Engineer: The target is the flagellar export protein FliJ from Paracoccaceae: MKDRRLRQLLVLTDLIRDRSLENLRRAAAERDLTRALIAGLEAPPASDLPALAAAQVALSYQRWADERRRELNMQLARQMVSVAQRQAEARLAFGRAEVLHRLATPGRR

The starting binder is an antibody Fv: VH: QITLKESGPTLVKPTQTLTLTCTVSGFSLTDYGVNWIRQPPGKALEWLGVILIVGGKSYNAAFMSRLTITKDNSKNQVVLTMNNMDPVDTATYYCARATNPVVLSPFDYWGQGTLVTVSS VL: DIQMTQSPSSLSASVGDRVTITCKASQDITYNLAWYQQKPGKAPKLLIYDVITRATGVPDRFSGSGYGTDFTFTISSLQPEDIATYFCQQYKSSPATFGQGTKLEIK

Structure prediction before any mutation:
């Protein structure tokens, strides 16, 4: 009877651990995409334009990119908090699963 | 309040030249590029081209031989000219503002569109 | 040209349902992807750009994900006013190209 209850707890804690890993993976992927968007702003776009026209486009692009960077930095800050929270949840879920797996180790009942 | 509005003839005959005018308000053509996009009835949108803040142009190669986009910054107008119209060019024509000042971008504000029918 | 292929072509769902539409690019477009809503007889409306960024005034129930060639658009809880055609657009390589659209109907 206690062996059956322990097996049921192991299944549940393993499911919670696996869900916490998927939640962390998803949050990290969103953060990494936002970092790629920010990095992409550093490549100014001007190509086959005369020097004066290229300077005008570069000024306009810089103004747009500065505002976009401000927005993306705010988004990144929120995502970093979310990743930290998912990491803490995953560490807790792993710790609980580790304890239960040790209790289920042969020679201990 | 940002607006774009297309105006021009709604019926043209085959081989004629289409001229459409996009009148913009709430933003400057020196700060944003304007694109022309069309949608044939029941079909996907087709990008035609863009005129950039400095007057540089980029056209879809499929239309570039008969397509001209010009602008007048002081009148807030962008003009599409398309030569040698054919019944397959029947579509709703839109002008749209680019979200950023480069050639390729998403389009955050669109005109209401104007249906142009090419028929004998 | 980069071809954009949407799936499904049409779809019917109930109010409150989660709706998912996919868009596949024929070449790597990194994050240069937008989603539009078009109601009958109206101009397209930008919902999402850069894969995940909602345009101003767009409700939280609209979201996007993906990178590279495979992208997903989600409505978390379908509302009656969401009846429309939805389509993606790539802006990585000229010419800009659009998906053929997904017509969404409510039961």

Where do they meet?

Analyst: On a mostly helical surface. Heavy CDR-H2 lies against target Leu49, Ala53, Gln56 and Val57, while CDR-H3 covers target Pro45, Ser60, Tyr61 and Trp64. The light chain meets target Leu33, Ala36, Leu37 and Arg68. All structures here are predicted, and the binding outcomes are computed from them, not measured. Binder residues are marked heavy or light and numbered sequentially along each chain.

Engineer: What does light Tyr49Arg do, in the framework?

Analyst: Predicted affinity falls, so the starting design remains the parent, the best sequence so far and the basis for comparison. The tyrosine rests against target Arg68. Arginine also lies there and forms a salt bridge with target Glu71, but it brings two positive charges together. Repulsion or loss of the ring may outweigh the new bridge, though CDR-H3 contacts shift too.

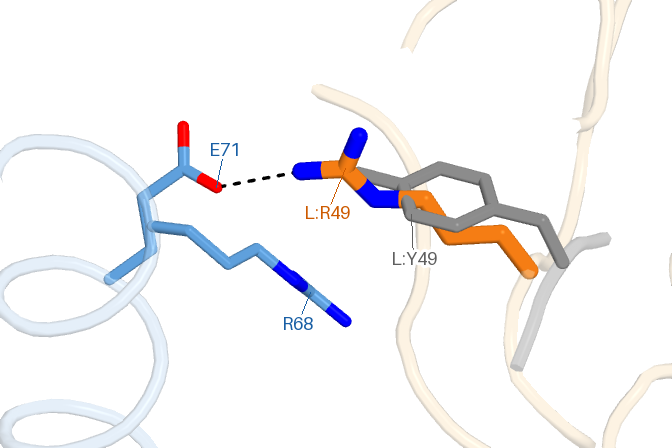
Light Tyr49Arg beside target Arg68 and Glu71, with the old side chain gray, the new one orange and target residues blue. These views use one predicted model apiece and draw its polar contacts as dashes; the text goes by what most predictions agree on, which may be fewer bonds.

Engineer: How about heavy Val54Tyr + light Val51Tyr, in CDR-H2 and CDR-L2?

Analyst: Predicted binding is greatly reduced. In the parent, heavy Val54 nestles among target Leu49, Ala53, Gln56 and Val57, and light Val51 touches target Leu33. The mutant has no reliable modelled placement. Tyrosine may be too bulky for a space that suits valine, but neither edit can be singled out.

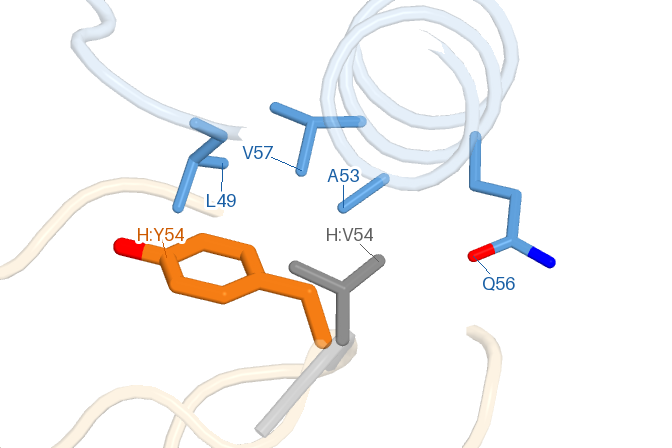
Heavy Val54Tyr with target Leu49, Ala53, Gln56 and Val57.

Engineer: And heavy Thr99Tyr, in CDR-H3?

Analyst: Predicted binding is essentially unchanged. Both residues make a backbone hydrogen bond with target Trp64. The tyrosine also leans on that tryptophan and hydrogen-bonds to target Arg68, yet these extra contacts bring no clear benefit. The parent keeps threonine.

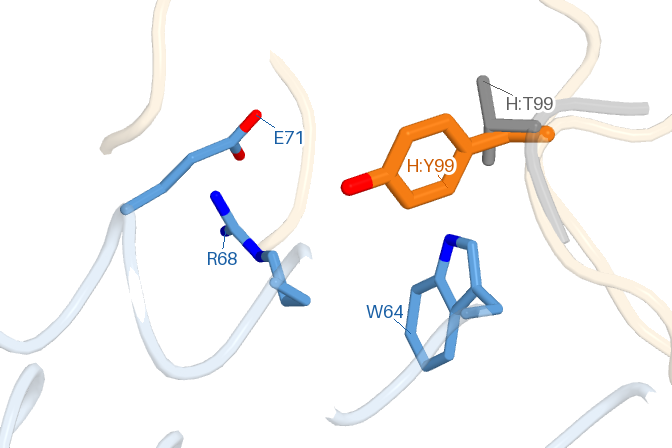
Heavy Thr99Tyr near target Trp64, Arg68 and Glu71.

Engineer: What happens with light Tyr49Phe?

Analyst: Predicted affinity stays about level, and the parent stays as it is. Phenylalanine lacks the hydroxyl but lies against target Arg68 as tyrosine does. An aromatic face is a good partner for arginine's flat, charged end, and the result suggests that the hydroxyl is dispensable.

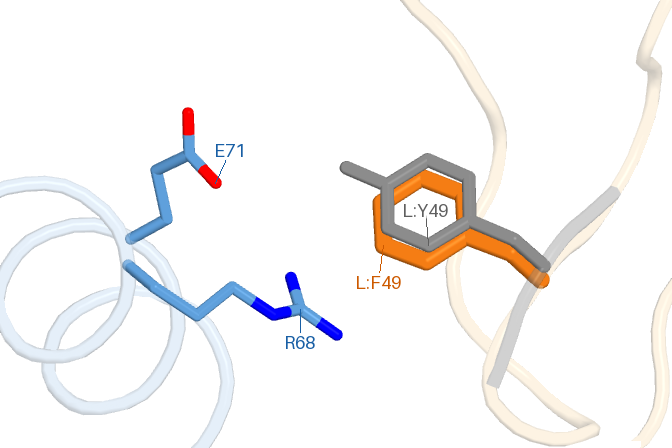
Light Tyr49Phe with target Arg68 and Glu71.

Engineer: What about heavy Asp31Thr + heavy Thr99Ile, in CDR-H1 and CDR-H3?

Analyst: The pair leaves predicted binding much the same and is not carried forward. Heavy Asp31 gives up its salt bridge with target Arg63, and the threonine only grazes target Ser60. Heavy Ile99 retains the backbone hydrogen bond to target Trp64, which fits a bond that needs no particular side chain. Nearby, heavy Val102 gains contact with target Val57, while heavy Pro101 loses target Tyr61.

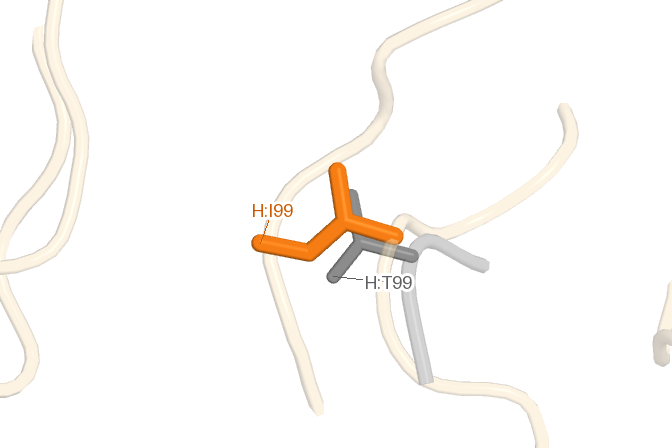
Heavy Thr99Ile, with no target residue near enough to be drawn.

Engineer: And heavy Asp31Asn by itself?

Analyst: There is no real change in predicted affinity, so aspartate stays. Asparagine is similar in size but neutral, and it loses the bridge to target Arg63 without finding a lasting contact. That bridge seems to contribute little, perhaps because water satisfies the charges nearly as well.

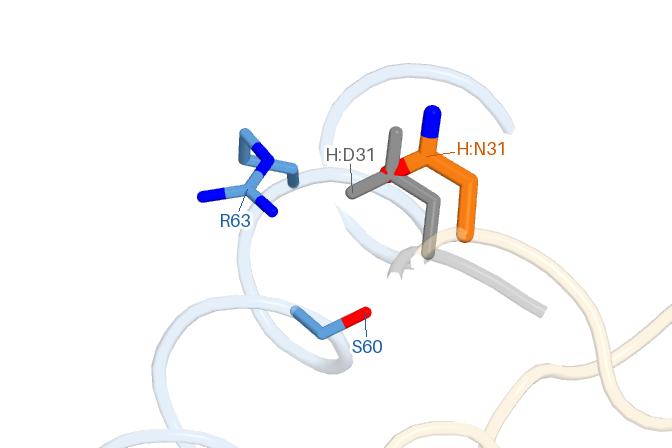
Heavy Asp31Asn near target Ser60 and Arg63.

Engineer: How does light Thr53Pro fare, in CDR-L2?

Analyst: Predicted affinity falls steeply. Threonine both touches target Arg68 and hydrogen-bonds to it, whereas the proline mutant cannot be placed with confidence. Proline removes the hydroxyl and the backbone NH and restricts the backbone, so it may disturb the loop as well as that bond.

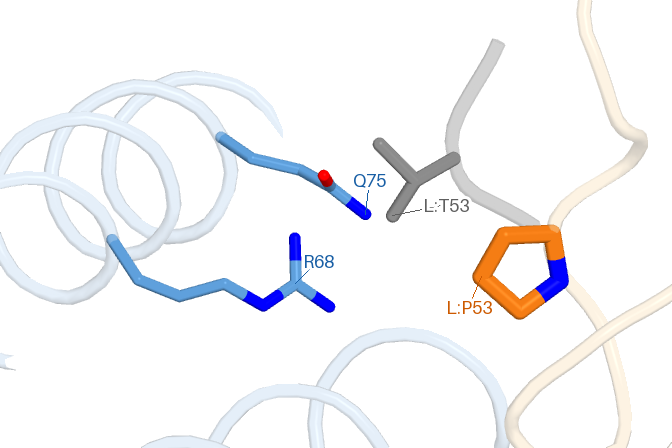
Light Thr53Pro with target Arg68 and Gln75.

Engineer: What does heavy Ile53Leu do, in CDR-H2?

Analyst: Predicted binding holds about steady. Isoleucine sits against target Val57, while leucine only brushes target Val57 and Ser60. Loosening this hydrophobic contact appears to cost little, but the edit gains nothing and is not kept.

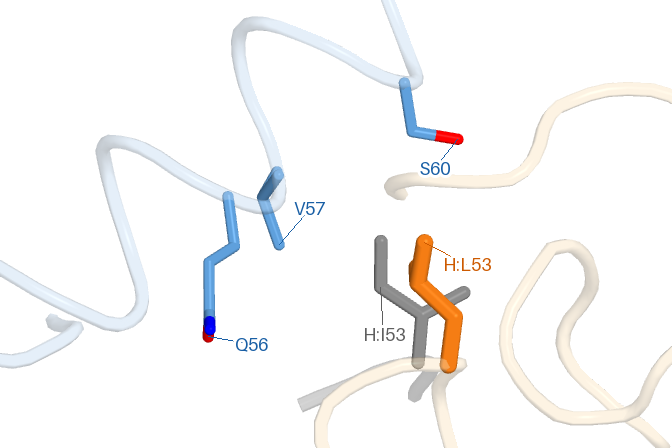
Heavy Ile53Leu beside target Gln56, Val57 and Ser60.

Engineer: And heavy Val54Phe + light Asp50Asn, the latter in CDR-L2?

Analyst: There is a large fall in predicted affinity. The parent has heavy Val54 tucked against target Leu49, Ala53, Gln56 and Val57, and light Asp50 touching target Leu37 while forming a salt bridge with target Arg68. No trustworthy complex emerges for the mutant. Crowding by the ring, loss of the negative charge, or both could be responsible.

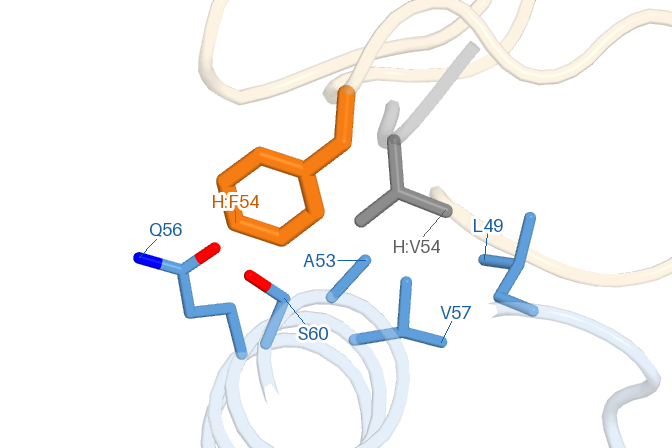
Heavy Val54Phe among target Leu49, Ala53, Gln56, Val57 and Ser60.

Engineer: What comes of heavy Asp31Ser + light Tyr49Ile?

Analyst: Predicted binding is reduced. The serine trades the bridge to target Arg63 for a backbone hydrogen bond with target Ser60. Isoleucine scarcely reaches target Arg68, where the ring lies in the parent, and light Thr53 loses its hydrogen bond to that arginine. Packing shifts elsewhere in both chains as well. Since other replacements of heavy Asp31 are tolerated, the light edit is the likelier cause, though it is not isolated.

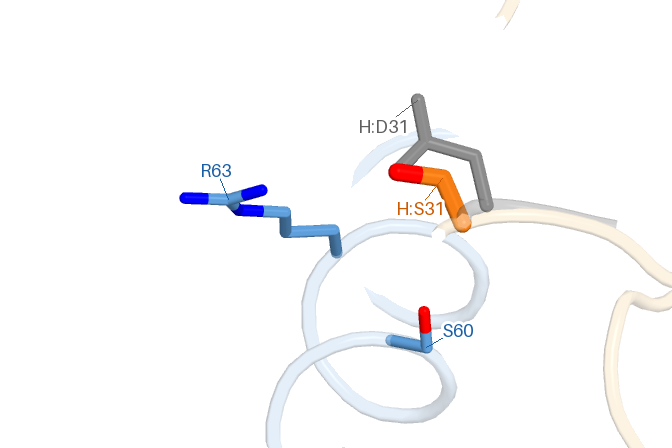
Heavy Asp31Ser with target Ser60 and Arg63.

Engineer: What about heavy Pro101Trp, in CDR-H3?

Analyst: It sharply reduces predicted binding. Proline fits against target Ser60, Tyr61 and Trp64, and with tryptophan the binder's position becomes too uncertain to read contacts. The large indole may not fit there, and the loop may also miss proline's rigidity.

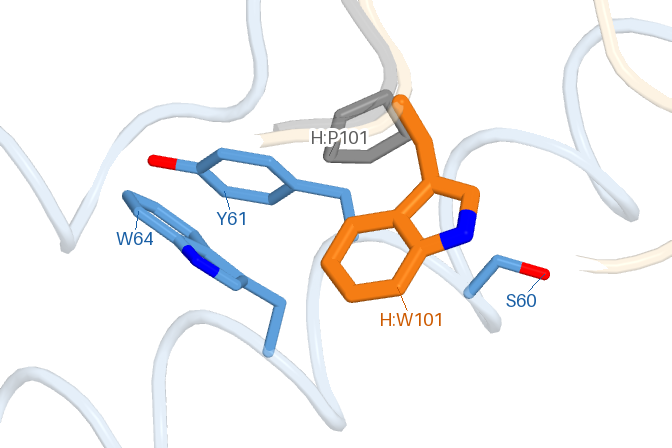
Heavy Pro101Trp beside target Ser60, Tyr61 and Trp64.

Engineer: And heavy Pro101Met?

Analyst: Predicted affinity falls, though less severely. Methionine still meets target Ser60 and Trp64 but loses target Tyr61. Even a flexible hydrophobic chain does not substitute, which suggests that proline's compact shape or its hold on the backbone matters.

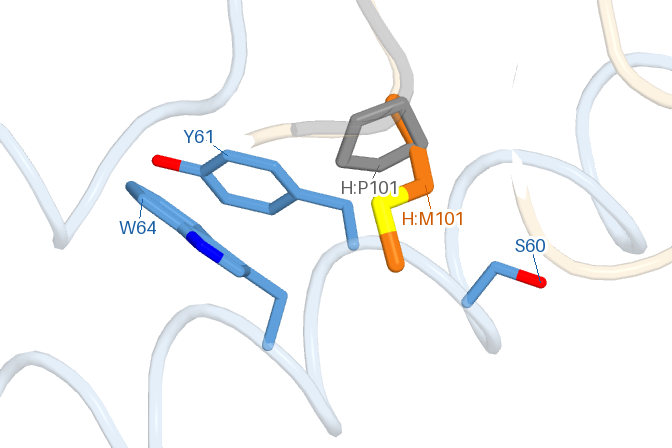
Heavy Pro101Met with target Ser60, Tyr61 and Trp64.

Engineer: How does heavy Val102Leu + light Tyr49Phe compare?

Analyst: Predicted binding is improved, and this mutant becomes the parent. The partners are the same as before: target Pro45 and Tyr61 for heavy Leu102 in CDR-H3, and target Arg68 for light Phe49. Because light Tyr49Phe alone is neutral, leucine probably supplies the gain, although the edits could cooperate. Its longer hydrophobic chain may fill the space by those target rings more snugly.

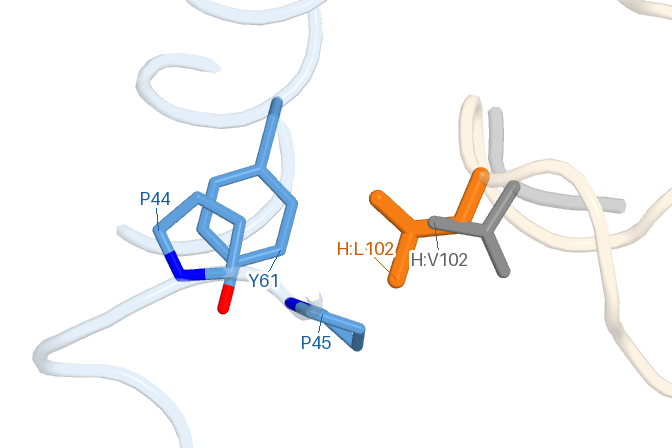
Heavy Val102Leu near target Pro44, Pro45 and Tyr61.

Engineer: On that parent, what does heavy Asn100Leu do in CDR-H3?

Analyst: It lowers predicted affinity. Asparagine and leucine both lie against target Trp64. Heavy Thr99 loses its backbone hydrogen bond to that tryptophan, and light Ile52 gains contact with target Leu37. These changes do not settle the cause, but added hydrophobicity beside an aromatic residue is apparently not enough.

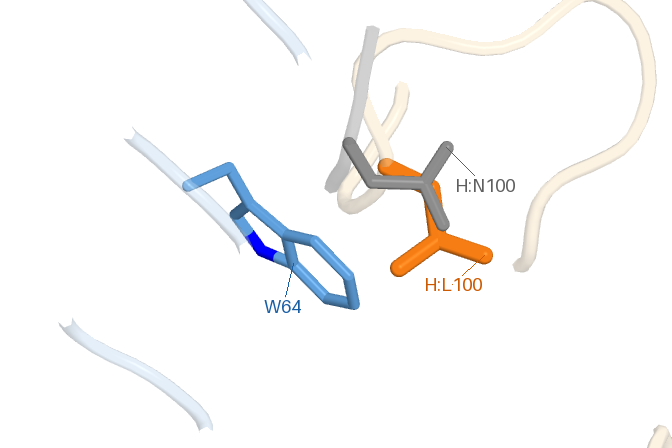
Heavy Asn100Leu beside target Trp64.

Engineer: And light Asp50Trp?

Analyst: Predicted binding is reduced. Tryptophan spreads across target Leu37, Trp64, Arg68 and Leu72, but it cannot make aspartate's salt bridge with the arginine. Light Phe49 and light Thr53 also lose their hold on target Arg68, including the hydrogen bond. The broader packing seems a poor exchange for the charged, polar and aromatic partners around that residue.

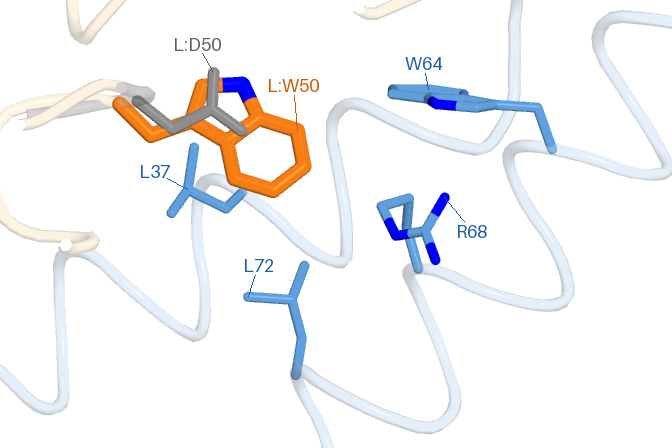
Light Asp50Trp with target Leu37, Trp64, Arg68 and Leu72.

Engineer: What happens with light Thr53Asn?

Analyst: Predicted affinity rises, and the edit joins the parent. Asparagine gives up threonine's packing against target Arg68 but keeps a hydrogen bond to it and adds another to target Gln75. An amide reaches farther than threonine's hydroxyl and can both donate and accept, so linking those residues plausibly explains the gain.

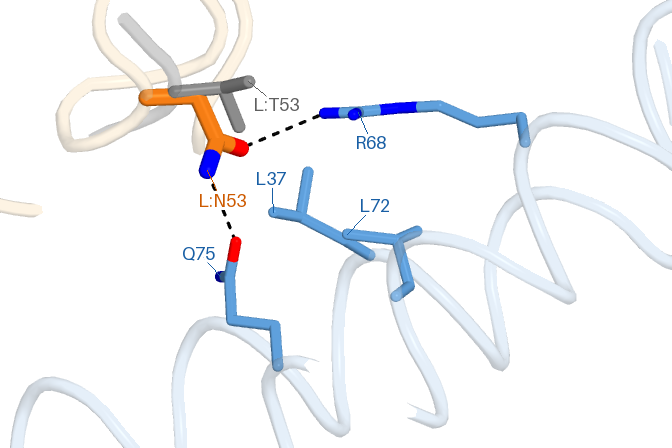
Light Thr53Asn among target Leu37, Arg68, Leu72 and Gln75.

Engineer: How about light Phe49Leu?

Analyst: Predicted affinity falls a long way, so phenylalanine stays. Its ring lies against target Arg68, while the leucine mutant has no dependable bound arrangement. With tyrosine and phenylalanine interchangeable, and the mutants carrying arginine, isoleucine or leucine all behind their parents, the position appears to need an aromatic ring.

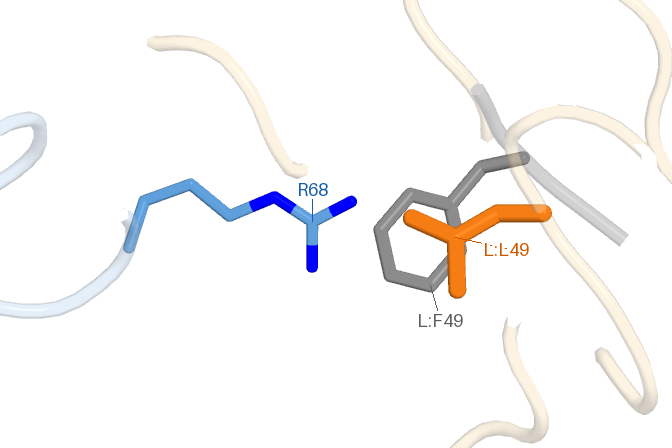
Light Phe49Leu beside target Arg68.

Engineer: And heavy Asn100Arg?

Analyst: This improves predicted binding and is carried forward. Arginine lies against target Trp64 as asparagine does, and its positive charge could add a cation–π attraction to the indole. Heavy Thr99 loses its backbone hydrogen bond here too, so that loss alone is unlikely to explain the leucine result. A flat, polar end group, which asparagine and arginine share and leucine lacks, may suit this spot.

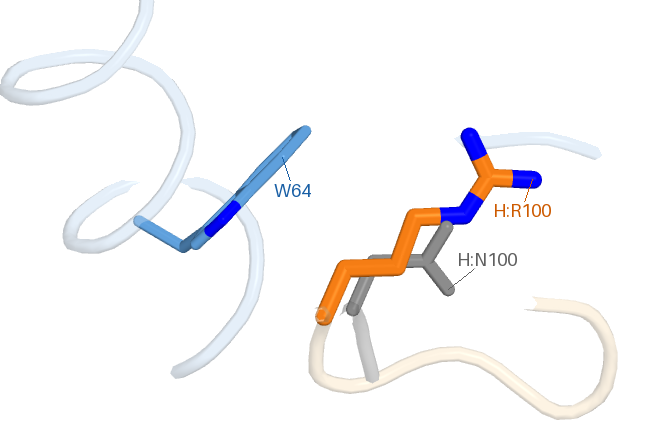
Heavy Asn100Arg beside target Trp64.

Engineer: Which design is best overall?

Analyst: The one with heavy Asn100Arg + heavy Val102Leu + light Tyr49Phe + light Thr53Asn. Its predicted binding is greatly improved over the start, and its interface is modelled with confidence. Its sequence is: VH: QITLKESGPTLVKPTQTLTLTCTVSGFSLTDYGVNWIRQPPGKALEWLGVILIVGGKSYNAAFMSRLTITKDNSKNQVVLTMNNMDPVDTATYYCARATRPLVLSPFDYWGQGTLVTVSS VL: DIQMTQSPSSLSASVGDRVTITCKASQDITYNLAWYQQKPGKAPKLLIFDVINRATGVPDRFSGSGYGTDFTFTISSLQPEDIATYFCQQYKSSPATFGQGTKLEIK

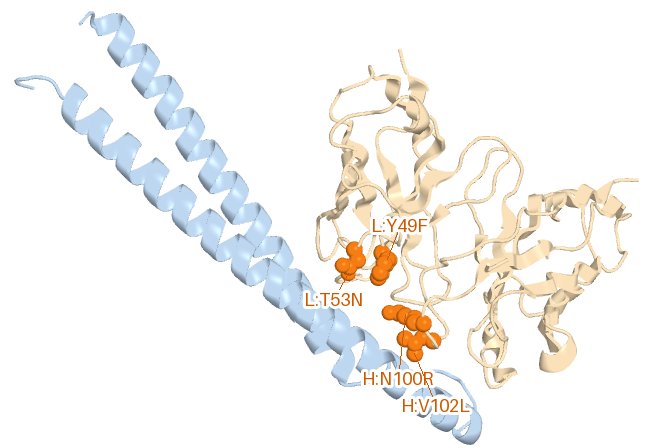
The whole final complex, with the target pale blue, the binder pale orange and side chains that differ from the start as orange spheres.

Engineer: So what does this target want from a binder?

Analyst: The predictions favor well-matched partners around target Arg68 and Trp64. For the arginine, that means an aromatic ring at light 49, aspartate at light 50, and a hydrogen-bonding residue at light 53, preferably asparagine, which also reaches target Gln75. For the tryptophan, they favor arginine at heavy 100 and proline at heavy 101, with leucine at heavy 102 against neighboring target Pro45 and Tyr61. Light Tyr31, light Val51, light Ile52 and light Tyr67 cover the hydrophobic patch around target Leu33 and Leu37, though their separate contributions are unknown. Heavy 31, 53 and 99 tolerate the conservative or varied replacements seen in the neutral mutants.

The predictions argue against proline at light 53, a nonaromatic residue at light 49, leucine at heavy 100, larger residues at heavy 101, and trading the charge at light 50 for bulk. Large rings at heavy 54 and light 51 are also suspect, although that evidence comes only from paired edits, so compact valine is the safer choice at both.